# Designing a minibinder against a Hyphomicrobiales host attachment protein

Target, a host attachment protein from Hyphomicrobiales (possibly a single domain of it): MSKIKLPPAALVLVADGRKALFLRNAGDEVFPNLVVARAYKDDNPPTREQGTDRPGRVHESSTSRRSQVETTDWHVVEEQRFIETTADSLKRYVEDEDVKNIVIIAPPRVIGDLRGTLADSVRRQVLTEIEKDLTNQPTYEIEKYFTEPRPGN

Starting minibinder: SELEREDRRIRERMAEIARELERRDPELEPFLARVRELAEDPDADWQEYFWEILVGMFEGADADPESRRLREEFVNLLQRLLQVRHEIRQQ

Co-folded model of the target and the binder:
């Protein structure tokens, strides 16, 4: 079984379009141990907070704020902004904490957007990318991508 | 059972940390009081509040090294608690 070796102190970014975790490997390649170092979440609805008050948007804001009403162009803009903010936070963390190795775990669209946004210095440190949304998984489930399969007990 | 005792020990430590963080960061008192209530409730659904708690623990937490250690400890205890509860369900 091939597995991705996760060096000690490697950073694992787990993200989707609204949430991101920075995990650090406090173990080694044989016994990974992912601990949470940072967590970020985009709490919609930010369009009123970000832009000017427009008469039509005030009216829309007073009706229903269901996710279906909010999911068109504004959702895409919100996700792009979140991904840009996440990329900036990642760059600062990598520099501040002297991170050498990065693994990215995110849906394909998020990985694509990150590629267009990450600084070259950060991109060169990416060992691999895993195309999954694991943001709702506890760390012990995420660790399984870097360990041998555990026997069932 | 031993897992149920571990669940209780983890929750007690989480509540202790929340009380200490509340004393150190009064600006966060409403959030931390909520977290403490969840830790004291044996039936709390931590999965439902997981992301709110993670973000709250790391938001504005940078100035005091001891506060940062406590927040990191809390978050990783929450991860352990979820694992323990999963294991209890497997019994």
């Amino acid at each position: 079984m091939s597995k991705i070796k996760l060096p000690p102190a490697a950073l694992v970014l787990v993200a989707d379009g609204r949430k991101a975790l920075f995990l650090r490997n406090a173990g080694d390649e044989v016994f990974p141990n992912l601990v949470v170092a940072r967590a970020y979440k985009d709490d919609n609805p930010p369009t009123r907070e970000q832009g000017t008050d427009r008469p039509g948007r005030v009216h829309e804001s007073s009706t229903s704020r269901r996710s279906q009403v909010e999911t068109t162009d504004w959702h895409v803009v919100e996700e792009q902004r979140f991904i840009e903010t996440t990329a900036d936070s990642l760059k600062r963390y990598v520099e501040d904490e002297d991170v050498k190795n990065i693994v990215i775990i995110a849906p394909p669209r998020v990985i694509g957007d990150l590629r267009g946004t990450l600084a070259d210095s950060v991109r060169r440190q990416v060992l691999t990318e895993i195309e999954k949304d694991l943001t709702n998984q506890p760390t012990y489930e995420i660790e399984k991508y870097f360990t041998e399969p555990r026997p069932g007990n | 059972s031993e897992l149920e005792r571990e669940d209780r020990r983890i929750r007690e430590r989480m509540a202790e940390i929340a009380r200490e963080l509340e004393r150190r960061d009064p600006e966060l008192e409403p959030f931390l009081a909520r977290v403490r209530e969840l830790a004291e409730d044996p039936d709390a659904d931590w999965q439902e509040y997981f992301w709110e708690i993670l973000v709250g623990m790391f938001e504005g937490a940078d100035a005091d090294p001891e506060s940062r250690r406590l927040r990191e400890e809390f978050v990783n205890l929450l991860q352990r608690l979820l694992q323990v509860r999963h294991e209890i369900r497997q019994q």

Every structure and outcome here reflects a computer prediction of the interface, and none was measured in a laboratory.

## 1. F58Y

The swap F58Y, in the binder's helix 3, underperformed the starting design in silico. F58 lay along the target strand from V36 to R38 and A39. Tyrosine kept those contacts and added hydrogen bonds to the backbone of V36 and A37. Those bonds may not have repaid the cost of stripping water from the hydroxyl. The starting design remained the baseline.

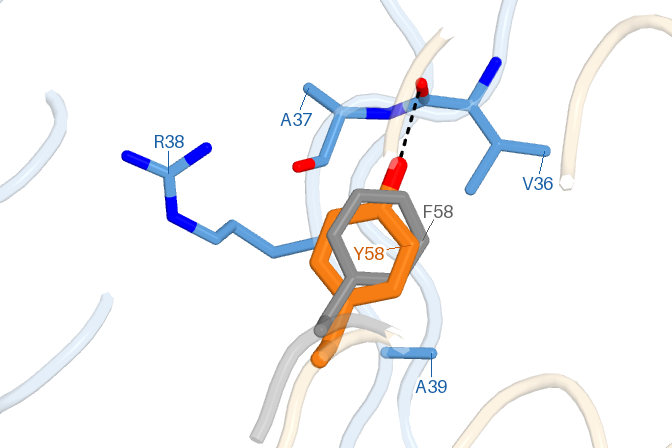
F58Y beside target V36, A37, R38 and A39, with the old side chain gray, the new one orange and the target's residues blue. Dashes in these pictures mark polar contacts in a single prediction; the discussion ignores those that don't recur across predictions.

## 2. Q83R

Q83R, in helix 4, was predicted to boost binding. Glutamine had rested against the target's Y140. Arginine did too, and also formed a salt bridge with target E143, while another appeared between binder E72 and target R38. The larger side chain may have covered the Y140 ring better, though the contacts did not separate size from charge. This variant became the baseline.

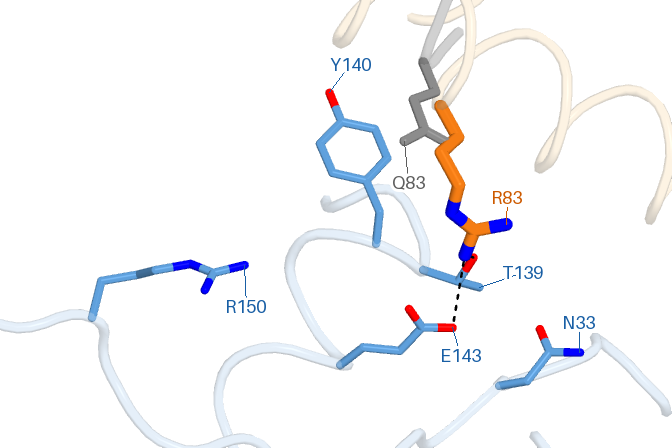
Q83R with target T139, Y140 and E143.

## 3. V55W

A predicted loss followed V55W in helix 3, and the swap was dropped. Valine touched only target K41, whereas tryptophan spread over K19, A39 and Y40 as well. Binder L82 also reached target Y140, but binder W51 lost its hydrogen bond to target N136, and the E72 salt bridge disappeared. The bulky ring probably pushed neighboring residues out of their preferred fit.

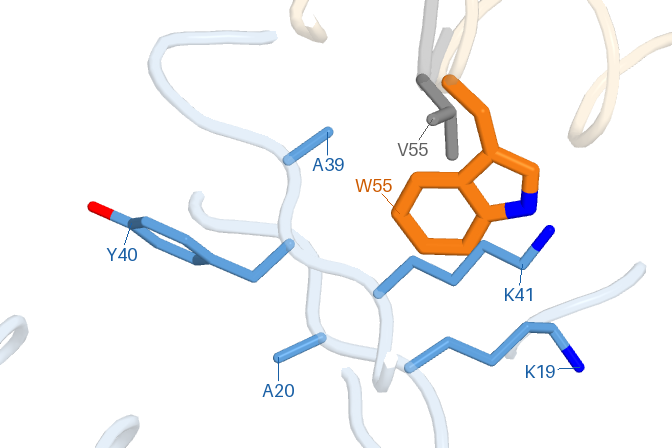
V55W among target K19, A39, Y40 and K41.

## 4. E59R

E59R, in a binder loop, was predicted to be neutral. Neither glutamate nor arginine made lasting contact with the target, which probably explains why reversing the charge mattered so little. The baseline kept E59.

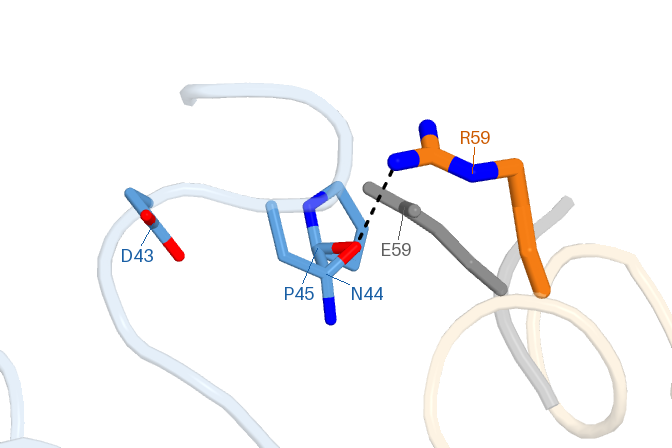
E59R near target D43, N44 and P45.

## 5. Q79N

The helix 4 variant Q79N performed about as well as the baseline in silico and was not adopted. Glutamine hydrogen-bonded to both the backbone and side chain of target T139. Asparagine, one carbon shorter, still touched T139 but made neither bond. The bond from W51 to target N136 and the E72 salt bridge also vanished. These polar links seemed individually dispensable, perhaps because water could replace them.

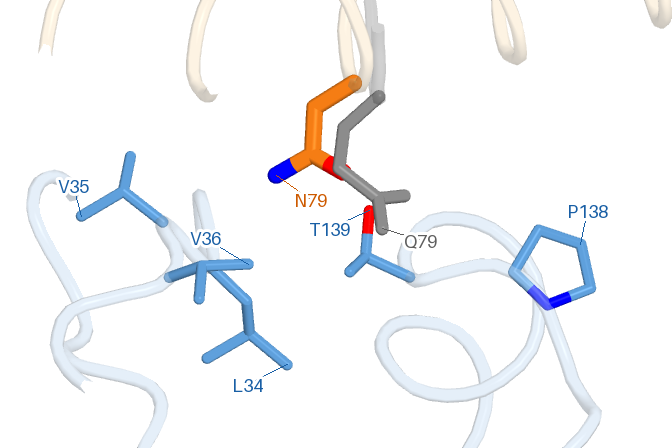
Q79N with target V36, P138 and T139.

## 6. E52P

E52P, in helix 3, outperformed the baseline in silico. Neither residue engaged the target consistently, but binder F50 now met target N136, and binder N76 settled against target V36. Proline restricts the backbone and can bend a helix, so it may have repositioned its neighbors, although the contacts did not establish a mechanism. The new baseline carried Q83R and E52P.

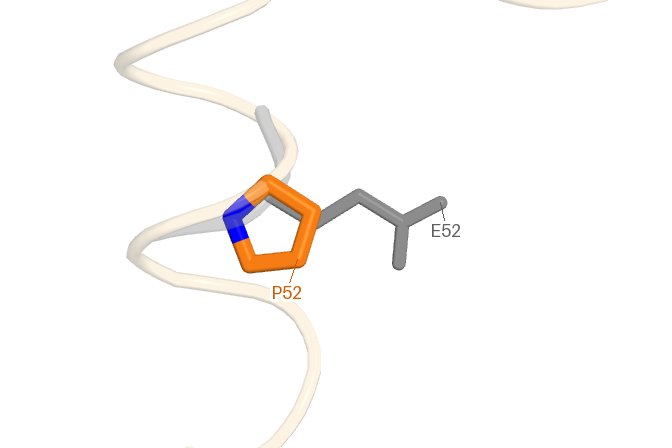
E52P, with no target residue near enough to be drawn.

## 7. L54V

L54V, also in helix 3, was predicted to be deleterious. Leucine sat against target A39, while the shorter valine only grazed L21 and A39, and binder F50 lost touch with target N136. Valine branches close to the backbone and suits helices less well than leucine, so it may have disturbed the local shape as well as shortening the reach. L54 stayed.

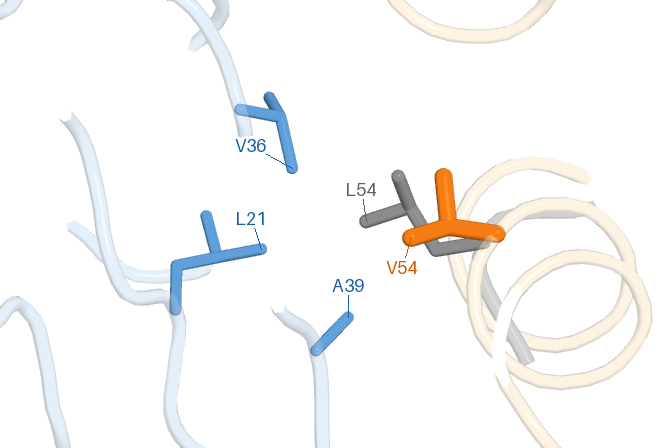
L54V with target L21, V36 and A39.

## 8. F50Y

The swap F50Y in helix 3 gave a predicted gain. Phenylalanine touched N136 in a target loop. Tyrosine kept that contact, extended to Q137 and hydrogen-bonded to its backbone. Elsewhere, binder Q79 gained contact with target V36, while binder L54 left target A39. Unlike at position 58, the hydroxyl came with a wider footprint, and the loop plausibly offered it a better-placed partner. F50Y joined Q83R and E52P in the baseline.

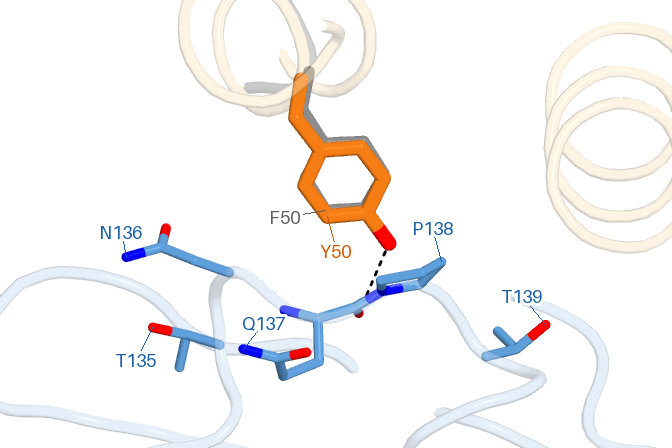
F50Y beside the target stretch from T135 to T139, including N136 and Q137.

## 9. E72R

Predicted binding hardly changed with E72R in helix 4. The swap replaced a salt bridge to target R38 with a nearby like charge, while binder R68 no longer sat close to R38. One unfavorable pairing may have substituted for another, and the salt bridge itself was probably worth little. E72 was retained.

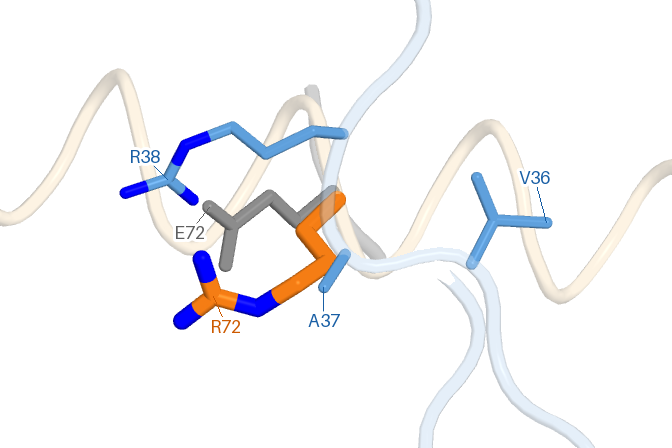
E72R with target V36, A37 and R38.

## 10. R83W

R83W, in helix 4, matched the baseline in silico. Tryptophan gave up arginine's salt bridge to target E143 but stayed against Y140. A positive charge was therefore not essential in the predictions. Since arginine had outperformed glutamine, the feature that mattered may have been a large side chain covering the tyrosine ring. The baseline kept R83.

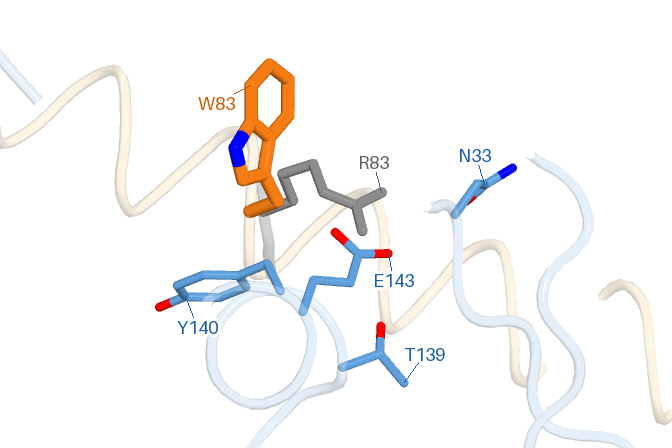
R83W with target T139, Y140 and E143.

## 11. W51M

W51M, in helix 3, was predicted to diminish binding. Tryptophan lay against target K19, A20, L21, A39, K41 and T135, and hydrogen-bonded to N136 and the T135 backbone. Methionine reached only K19, L21 and T135, without those bonds. Binder Y50 and V55 picked up contacts, but binder N76 lost its packing with target V36. A slim, flexible chain apparently could not replace a broad ring with its own hydrogen-bond donor, and W51 remained.

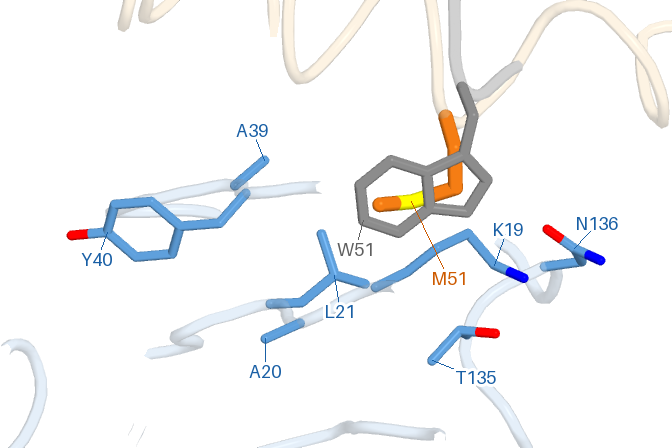
W51M among target K19, A20, L21, A39, T135 and N136.

## 12. Q79D

The variant Q79D, in helix 4, underperformed in silico and was set aside. Aspartate still touched and hydrogen-bonded to target T139, but lost glutamine's bond to the T139 backbone and its contact with V36. Binder Y50 also let go of target N136 and Q137, although L54 regained A39.

The similarly short asparagine had been tolerated on an earlier baseline. That suggested a cost from placing a negative charge here, from displacing Y50, or from both.

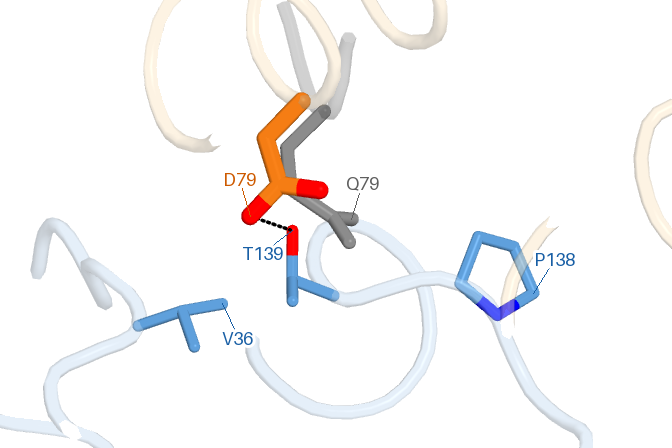
Q79D with target V36, P138 and T139.

## 13. A44V

A44V, in a binder loop, brought neither a predicted gain nor a predicted loss. Alanine and valine both stayed clear of the target, so the extra nonpolar surface had nothing there to rest against. The baseline was unchanged.

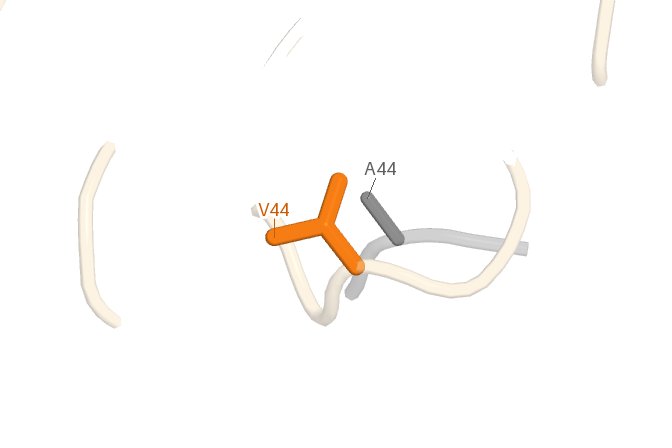
A44V, shown with no target residue in drawing range.

## 14. E72M

E72M, in helix 4, was predicted to be neutral and was not kept. Methionine abandoned the salt bridge with target R38 and merely brushed V36 and A37. With negative, positive and nonpolar side chains all faring alike, position 72 appeared to contribute little.

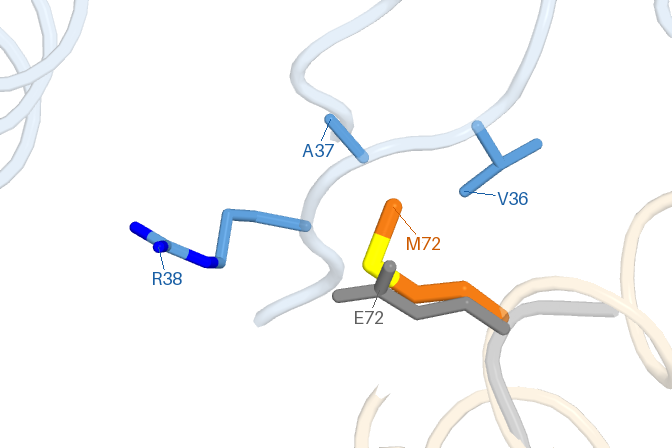
E72M with target V36, A37 and R38.

## 15. N76H

A large predicted loss came with N76H in helix 4. Asparagine nestled against target V35 and V36 and hydrogen-bonded to the V36 backbone, whereas histidine touched only V35. Binder Q79 gained contact with target V35 and a bond to the L34 backbone. L54 regained A39, but Y50 lost its hold on N136 and Q137. The ring probably could not fit where the compact amide met the strand, and so shifted the binder across the site. N76 stayed.

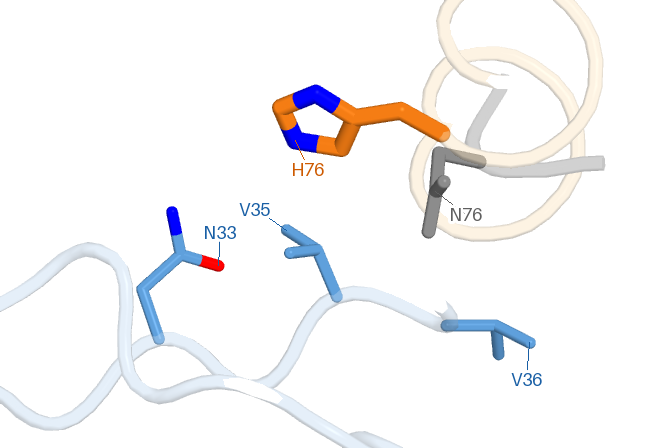
N76H with target N33, V35 and V36.

## The final design

The best design overall was variant 8, combining Q83R, E52P and F50Y. It far outperformed the starting design in silico, and its interface was predicted with confidence.

Final sequence: SELEREDRRIRERMAEIARELERRDPELEPFLARVRELAEDPDADWQEYYWPILVGMFEGADADPESRRLREEFVNLLQRLLRVRHEIRQQ

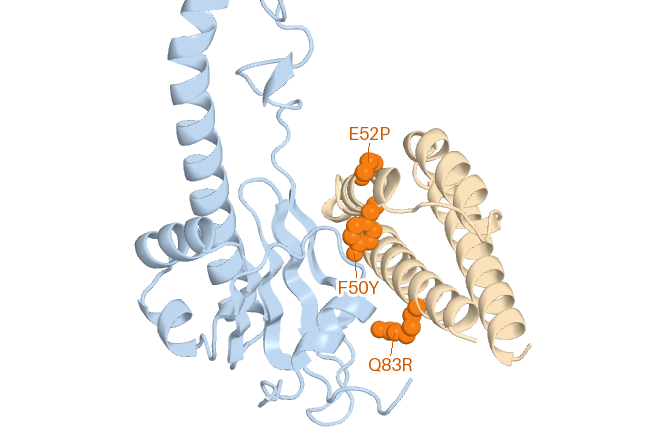
The whole final complex, with the target pale blue, the binder pale orange and side chains that differ from the start as orange spheres.

## What the target wants

On binder helix 3, the predictions favored a broad aromatic, W51, between the target's strands and T135, with Y50 reaching the backbone of target Q137. They preferred phenylalanine at 58 along target V36 to A39, leucine over valine at 54, and the compact V55 beside target K41. Proline at 52 helped, apparently indirectly.

On helix 4, they favored the small amide N76 at the backbone of target V36, an uncharged amide at 79 near target T139, and a large side chain at 83, arginine or tryptophan, against target Y140. Binder V75, L82 and H86 also touched the target but were never varied. Positions 44, 59 and 72 tolerated the swaps tried.

The predictions argued against a ring at 76, tryptophan at 55, a slimmer residue at 51, a hydroxyl at 58 and a negative charge at 79. Overall, they favored side chains that fitted without unsettling their neighbors, and did not reliably reward extra contacts or salt bridges.